Target, bacteriohemerythrin from a Betaproteobacteria bacterium: MDWIAWDDTLDTGHAGMDADHKELAELFNLLRDAVERGAGKAACAQVLDDIIRRAQTHFELEQRLMTQHRYPKAEQHAAEHAMLIGQALDYREGFDMDSATARSALMRFPEVWLAFHILFSDKELAAFLARTRDTPGEQ

Starting nanobody (both chains numbered sequentially): EVQLVESGGGQVETGGSLRLSCQASGSSFPFQSDAWFRQRPGKEREFVATINLRGTFITYGSSVKGRFTISRDNAKSTVYLQMNSLKPEDTAVYYCYALDFFGPSWGQGTQVTVSS

A model of the two together, with the target as the first chain:
Amino acid sequence: MDWIAWDDTLDTGHAGMDADHKELAELFNLLRDAVERGAGKAACAQVLDDIIRRAQTHFELEQRLMTQHRYPKAEQHAAEHAMLIGQALDYREGFDMDSATARSALMRFPEVWLAFHILFSDKELAAFLARTRDTPGEQ
Amino acid sequence: EVQLVESGGGQVETGGSLRLSCQASGSSFPFQSDAWFRQRPGKEREFVATINLRGTFITYGSSVKGRFTISRDNAKSTVYLQMNSLKPEDTAVYYCYALDFFGPSWGQGTQVTVSS
């Protein structure tokens, strides 16, 4: 399966969400660049921590949007956020850089971690928000 | 791709307990987060609980917090839901849910019925 590049194919159409996704993509690229240039484990751990913190802030934006617009799937969407954070915390605690396989896994982690959520759940939320903005009174 | 099979559902009286199990197979990576959802009659699926692989990050839905406990046994690739102090409003189909690198997987569901 071809991995989707972190570019306009991940755009949801909601400016705030898309800005957050682009900032996350920049952090993902910083992690990849750090691994490729041979940065130490502490430097890569710091970028992972920044990624997790930025994802939490992004999820807070989505929670506010879902509450404000009474998004019907808000509970399932928020559960995905909790599950994604749990995955990231597991990876942060257990990652290593001792082998080429481990370094490759670290570089690939961001690509697979959020892609499904953005492609399906965030785009669905953004589509819902666009409909409620364009049709006042539908809630 | 992860395949999930729930078990342990059944009928129980108000105040009783049940333990659900979710056996996972086919997972190829250790980053799987797991959850329980339920669908009460006439309602949308609602979140019950989630647990990360290490068991260090756990969240509960407000309606079950303090009564239900999620846990896992990674050697058996199994996630559990201990349900105590059951109420008639806990009657639902309970679904196991897993999120791995390849997206979500749902189990087929197991019925829990709590009688008055």

All structures and binding outcomes here are predictions, with no experimental measurement behind them.

## Mutant 1: Ala35Pro, Asn52Leu, Leu99Gly

Ala35 (CDR1) and Leu99 (CDR3) touch target Met83, with Leu99 also contacting Leu84 and Gln87. Asn52 (CDR2) meets target Gly86 and hydrogen-bonds to Asp90. With these swaps introduced, predicted affinity falls sharply. No reliable pose emerges. A strained strand, a lost hydrogen bond or missing hydrophobic bulk could each be responsible.

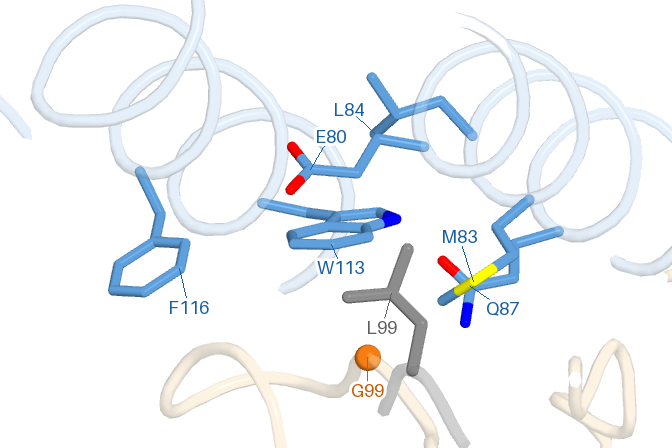
Leu99Gly near target Met83, Leu84 and Gln87, with the old side chain gray, the new orange and target residues blue. Each close-up shows one of several predicted models, with close polar atoms joined by dashes; the text goes by what most predictions agree on, which may be fewer bonds.

## Mutant 2: Arg54Gln

Arg54 (CDR2) lies against target Asp90 and Glu93, binding Asp90 through a salt bridge and a backbone hydrogen bond. Judged against the running best, still the starting design, the swap confers essentially no change in predicted binding and is not kept. Glutamine preserves everything but the salt bridge, suggesting that the charge adds little.

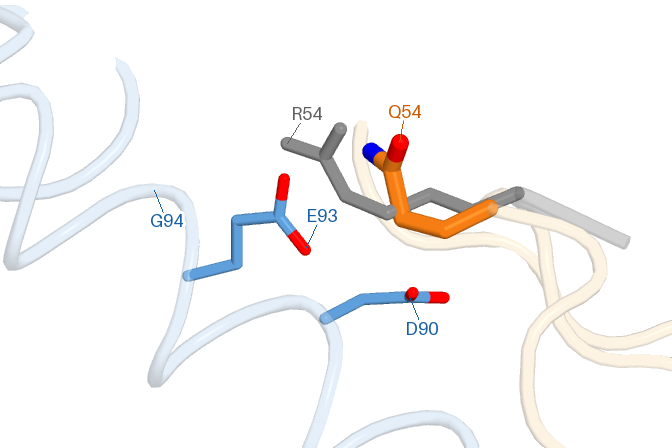
Arg54Gln beside target Asp90, Glu93 and Gly94.

## Mutant 3: Asn52Gln

Asn52 sits against target Gly86 and Asp90, hydrogen-bonding to the latter. Modelling places this swap far below the running best, with no dependable pose. The amide remains, but one extra methylene probably pushes it too far for a close fit against the helix.

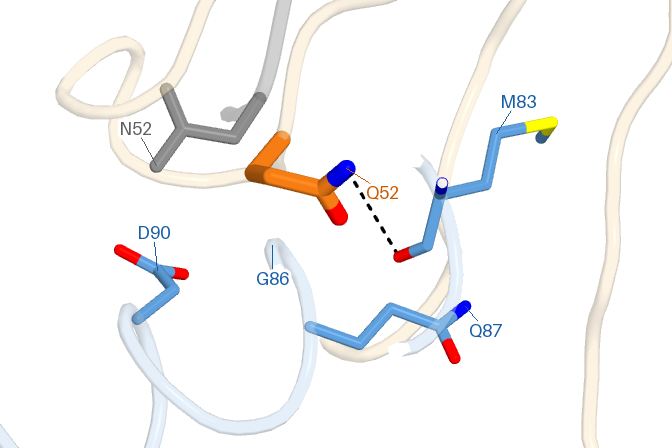
Asn52Gln beside target Gly86, Gln87 and Asp90.

## Mutant 4: Phe31Trp, Ser33Leu, Phe101Arg

In CDR1, Phe31 touches target Tyr91 and Ser33 hydrogen-bonds to the target's Met83 backbone. Phe101 (CDR3) contacts target Val112. With all three swapped, predicted affinity falls. Trp31 shifts to target Ala105, Leu33 meets Met83 and Gln87, and Arg101 pairs with Glu111 but approaches the like-charged Arg108. Binder Leu99 loses its contacts, so added bulk may be displacing CDR3.

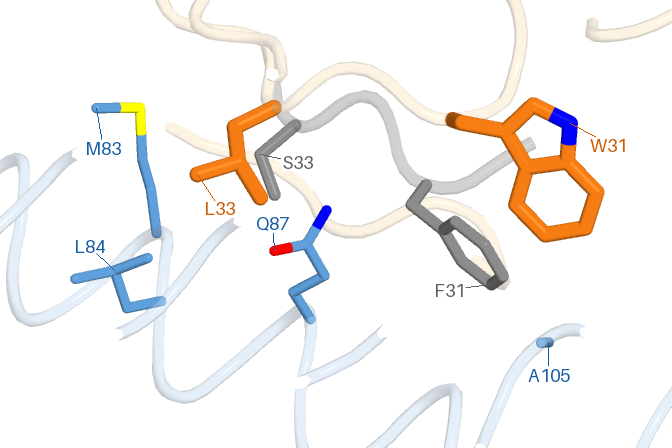
Phe31Trp and Ser33Leu near target Met83, Gln87 and Ala105, with the old binder laid onto the new pose.

## Mutant 5: Arg54Pro

Arg54 contacts target Asp90 and Glu93, with a backbone hydrogen bond to Asp90. Against the running best, proline confers greatly diminished predicted binding, and no convincing pose is found. Since glutamine is tolerated, the backbone is the likely issue: proline has no NH to donate and restricts the loop's shape.

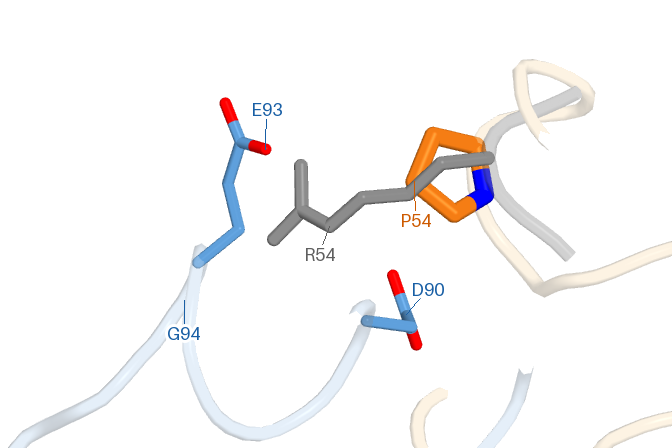
Arg54Pro beside target Asp90, Glu93 and Gly94.

## Mutant 6: Leu53Phe, Arg54Phe, Phe101Ala

Leu53 (CDR2) and Arg54 both make backbone hydrogen bonds to target Asp90, while Phe101 touches target Val112. The prediction places this trio above the running best, and it is carried forward. Both bonds survive, Phe53 adds packing on Asp90, and Phe54 spans target Asp90, Glu93 and Gly94. Ala101 meets target Ala105. A flat ring plausibly suits the helix surface exposed at glycine, though no swap is isolated.

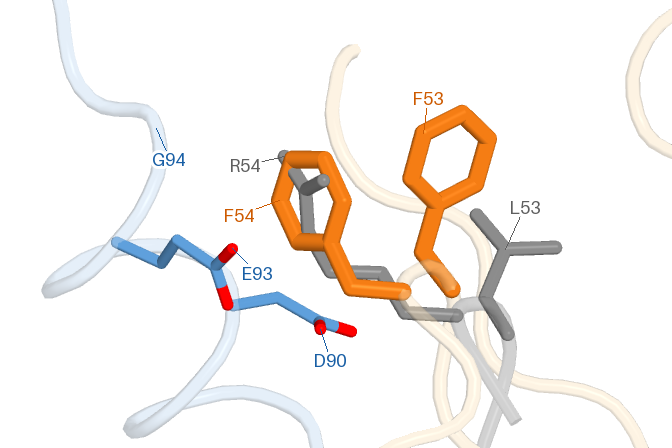
Leu53Phe and Arg54Phe beside target Asp90, Glu93 and Gly94.

## Mutant 7: Asn52Ser

Asn52 still touches target Gly86 and both packs against and hydrogen-bonds to Asp90. With serine introduced, predicted affinity drops steeply. Ser52 keeps the hydrogen bond but loses the packing on Asp90, and binder Phe54 leaves target Gly94. Since a longer side chain also fares badly, the site seems to need asparagine's particular size and shape.

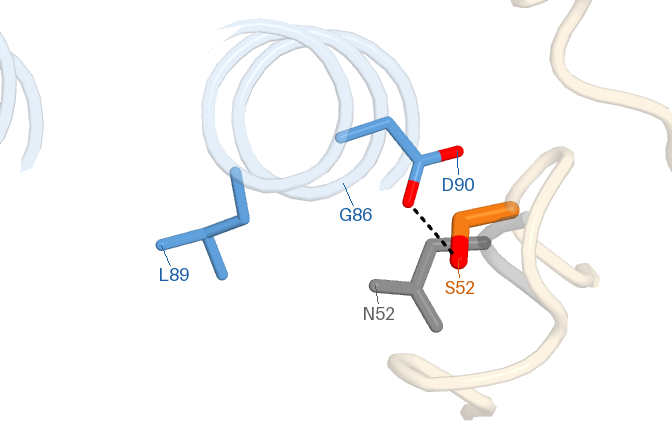
Asn52Ser beside target Gly86, Leu89 and Asp90.

## Mutant 8: Ser33Val

Ser33 now only grazes target Met83, Gly86, Gln87 and Asp90. Judged against the running best, valine confers improved predicted binding and is kept. Val33 nestles against Met83 and Gln87, while binder Pro30 gains contact with target Tyr91 and Ala105. A compact hydrophobic side chain probably fills space that serine leaves empty.

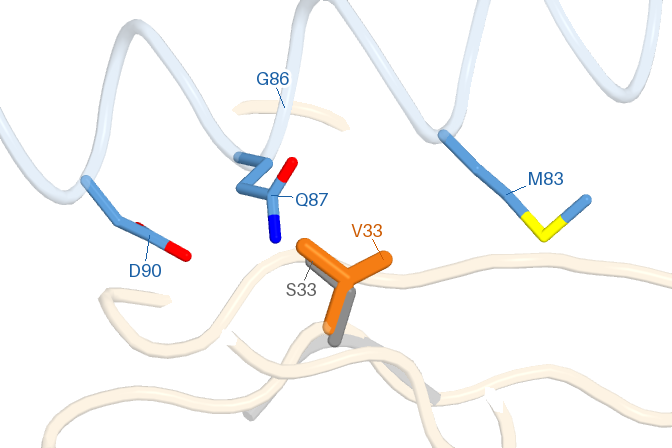
Ser33Val beside target Met83, Gly86, Gln87 and Asp90.

## Mutant 9: Phe57Tyr, Ala101Phe, Pro104Ala

Phe57 (CDR2) covers target Ala82, Ile85 and Leu89. In CDR3, Ala101 touches target Ala105 and Pro104 touches target Phe116. Modelling puts the mutant about level with the running best, which stands. Tyr57 keeps the same partners, Phe101 adds target Arg108 and Phe109, and Ala104 makes no lasting contact. Gains and losses may cancel.

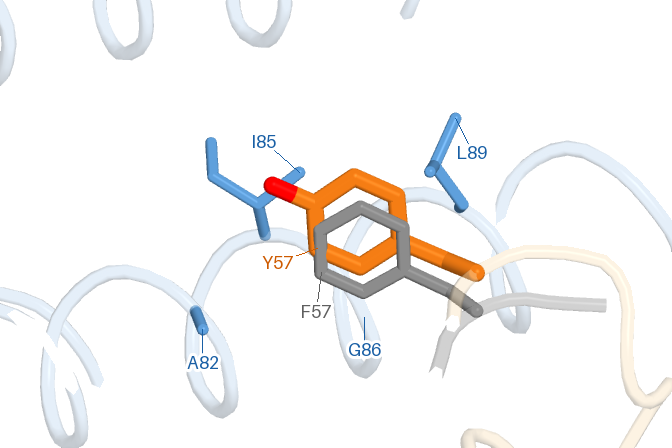
Phe57Tyr beside target Ala82, Ile85 and Leu89.

## Mutant 10: Thr50Asn, Phe53Tyr, Leu99Ile

Thr50 (CDR2) touches target Met83, Phe53 meets target Asp90, and Leu99 rests on target Gln87. With these swaps, predicted affinity declines. Asn50 and Tyr53 keep the same partners and Ile99 moves to Met83, while binder Phe37, Thr59 and Ser62 lose contacts. A subtle shift in docking is possible, but the contacts single out no cause.

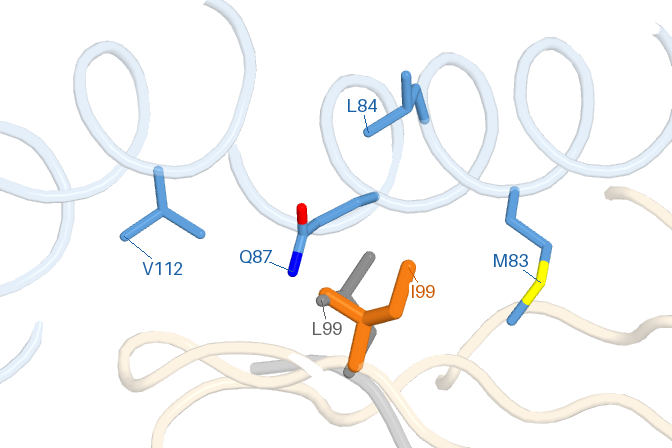
Leu99Ile near target Met83, Gln87 and Val112.

## Mutant 11: Val33Pro, Pro104Ser

Val33 contacts target Met83 and Gln87, and Pro104 contacts target Phe116. Relative to the running best, the pair confers weaker predicted binding. Pro33 retains only Gln87, and Ser104 merely brushes Phe116. Both swaps reduce hydrophobic contact, which may explain the decline.

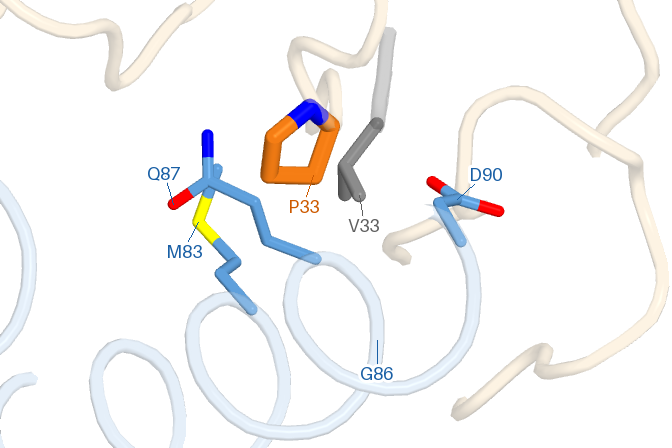
Val33Pro beside target Met83 and Gln87.

## Mutant 12: Thr50Asp, Tyr97Leu, Pro104Asp

Thr50 and Tyr97 (CDR3) both touch target Met83, while Pro104 lies on target Phe116. The prediction places this mutant far below the running best, without a credible pose. Carboxylates are costly to bury against hydrophobic residues, a likely cause, although losing the tyrosine ring may also matter.

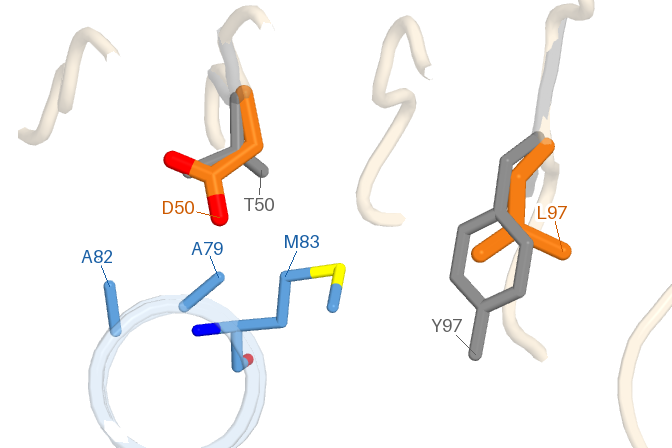
Thr50Asp and Tyr97Leu near target Ala79, Ala82 and Met83, with the mutant laid onto the earlier pose.

## Mutant 13: Phe53Asn, Phe54Gly

Phe53 lies against target Asp90, and Phe54 stretches from that residue to Gly94. With both replaced, predicted affinity falls. Their backbone hydrogen bonds to Asp90 persist, but their packing vanishes, and binder Pro30 and Asp100 also lose contacts. The backbone bonds apparently work best with side chains covering the helix around them.

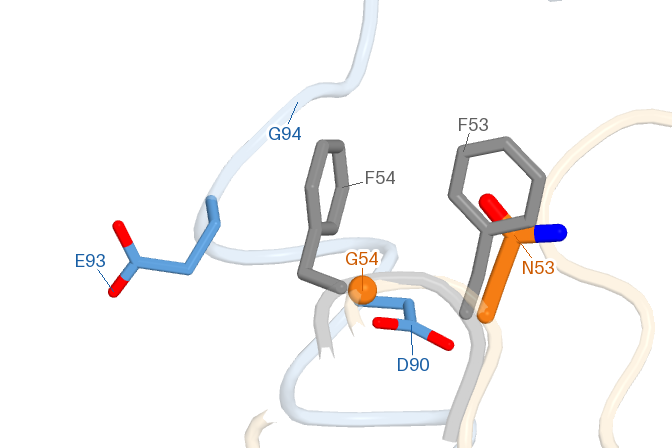
Phe53Asn and Phe54Gly beside target Asp90, Glu93 and Gly94.

## Mutant 14: Phe29Val, Phe57Leu

Phe29 (CDR1) touches target Thr101, Ser104 and Ala105, and Phe57 covers target Ala82, Ile85 and Leu89. Judged against the running best, the pair confers stronger predicted binding and is adopted. Val29 keeps only Ala105, while Leu57 retains all its partners. Binder Pro30 trades packing on target Tyr91 for a backbone hydrogen bond, Leu99 gains target Val112, and Ala101 gains target Phe109. Smaller side chains may let the loops settle closer, though neither swap is tested alone.

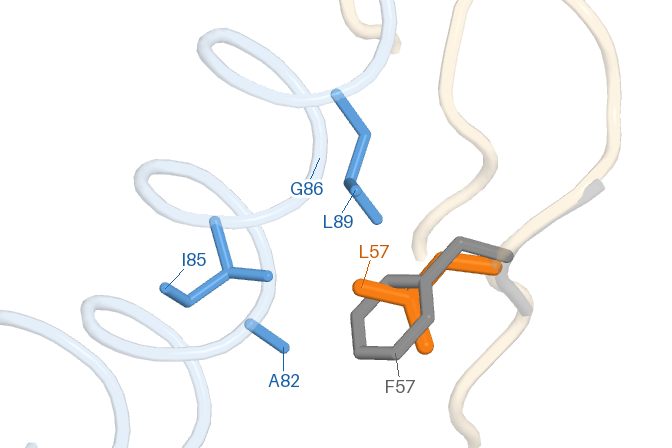
Phe57Leu beside target Ala82, Ile85 and Leu89.

## Mutant 15: Phe31Asn, Leu57Val, Asp100Thr

Phe31 contacts target Asp90, Tyr91, Gly94 and Phe95, and Leu57 spans target Ala82, Ile85 and Leu89. The backbone of Asp100 (CDR3) hydrogen-bonds to target Gln87. Modelling ranks the mutant below the running best. Thr100 preserves the bond, but Asn31 loses Gly94 and Phe95, and Val57 falls short of Ile85 and Leu89. Reduced hydrophobic coverage is the likely cost.

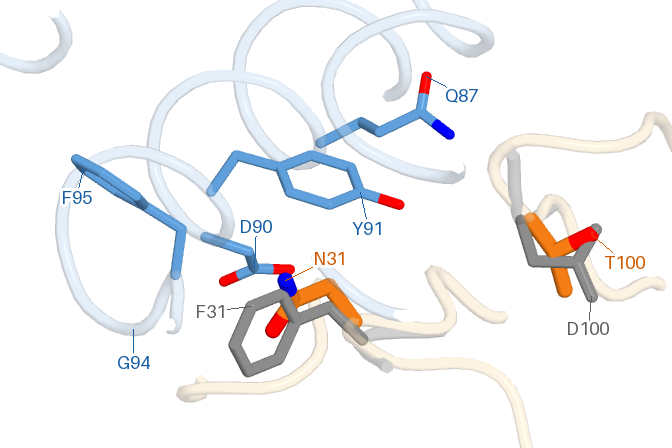
Phe31Asn and Asp100Thr near target Gln87, Tyr91 and Phe95.

## Mutant 16: Ser28His, Leu99Asn, Asp100Asn

Ser28 (CDR1) skims target Thr101. Leu99 contacts target Met83, Gln87 and Val112, and Asp100 bonds to Gln87 through its backbone. With these swaps introduced, predicted affinity decreases. His28 finds no stable partner, and both asparagines only graze Gln87 and Val112. A polar amide probably replaces leucine poorly in this largely hydrophobic spot.

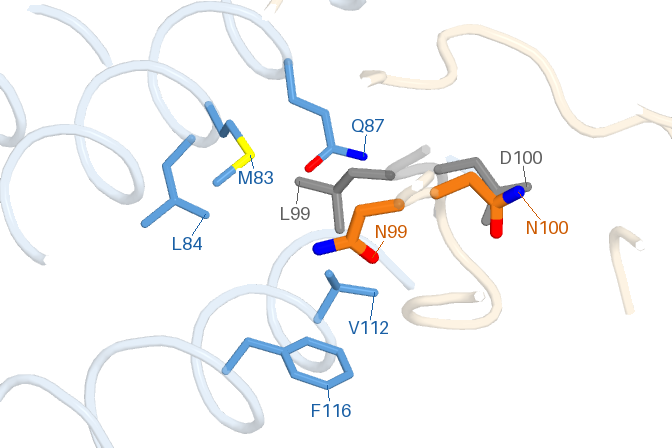
Leu99Asn and Asp100Asn near target Met83, Gln87 and Val112.

## Mutant 17: Tyr97Arg, Leu99Met

Tyr97 and Leu99 share target Met83, with Leu99 also reaching target Gln87 and Val112. Compared with the running best, the pair confers diminished predicted binding. Arg97 still touches Met83, but Met99 keeps only Gln87. Leucine's branched shape may fit better, and a charge beside Met83 may also be unfavorable.

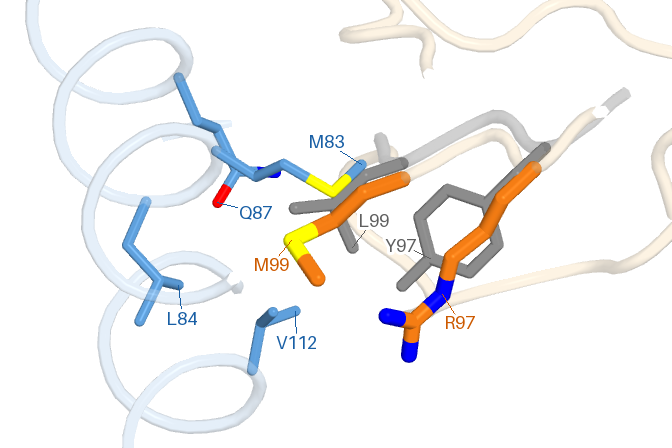
Tyr97Arg and Leu99Met near target Met83, Gln87 and Val112.

## Mutant 18: Ala35Val, Phe54Arg

Ala35 hardly reaches target Met83, while Phe54 covers target Asp90, Glu93 and Gly94. The prediction places this pair below the running best. Val35 meets Met83, but binder Leu99 loses it. Arg54 restores the Asp90 salt bridge while giving up the backbone hydrogen bond and the Gly94 contact. The ion pair seems insufficient compensation, though crowding by Val35 could contribute.

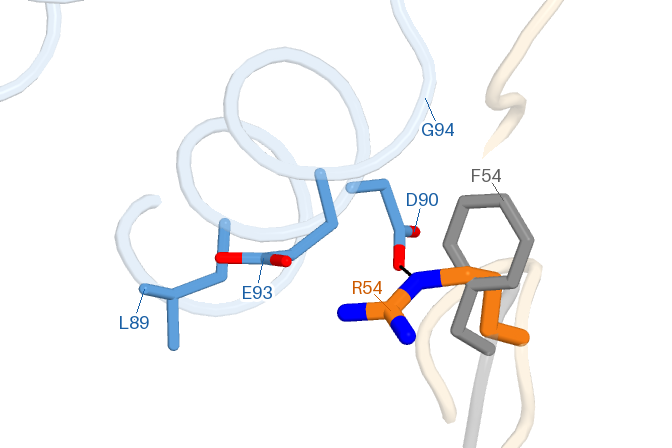
Phe54Arg beside target Asp90, Glu93 and Gly94.

## The overall best

Mutant 14 is the best design, with a confidently modelled interface and predicted binding far better than the start. It carries Phe29Val, Ser33Val, Leu53Phe, Arg54Phe, Phe57Leu and Phe101Ala.

Final sequence: EVQLVESGGGQVETGGSLRLSCQASGSSVPFQVDAWFRQRPGKEREFVATINFFGTLITYGSSVKGRFTISRDNAKSTVYLQMNSLKPEDTAVYYCYALDAFGPSWGQGTQVTVSS

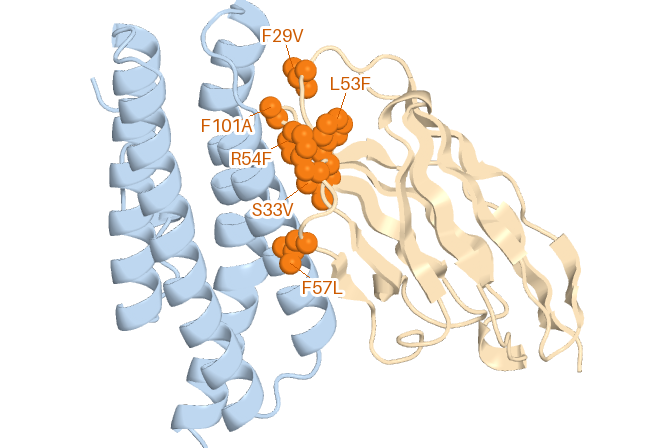
The final complex, with the target pale blue, the binder pale orange and side chains that differ from the start as orange spheres.

## What this target wants

The predictions favor a precise polar grip on target Asp90, surrounded by hydrophobic packing. That means asparagine at binder position 52 and backbone hydrogen bonds from 53 and 54, where phenylalanines cover the helix and a salt bridge appears dispensable.

Around target Met83 and Gln87, the models favor valine at binder position 33, the only improvement isolated to one swap. Evidence from combined swaps supports keeping Thr50, Tyr97 and Leu99 there too. It also suggests binder Phe31 against target Tyr91 and Phe95, a leucine-sized hydrophobe at 57 to reach target Ile85 and Leu89, and small residues at 29 and 101 near target Ala105.

The predictions argue most clearly against resizing binder Asn52 or putting proline at 54. More tentatively, they disfavor stripping the side chains at 53 and 54, or placing polar or charged groups against target Met83, Val112 and Phe116.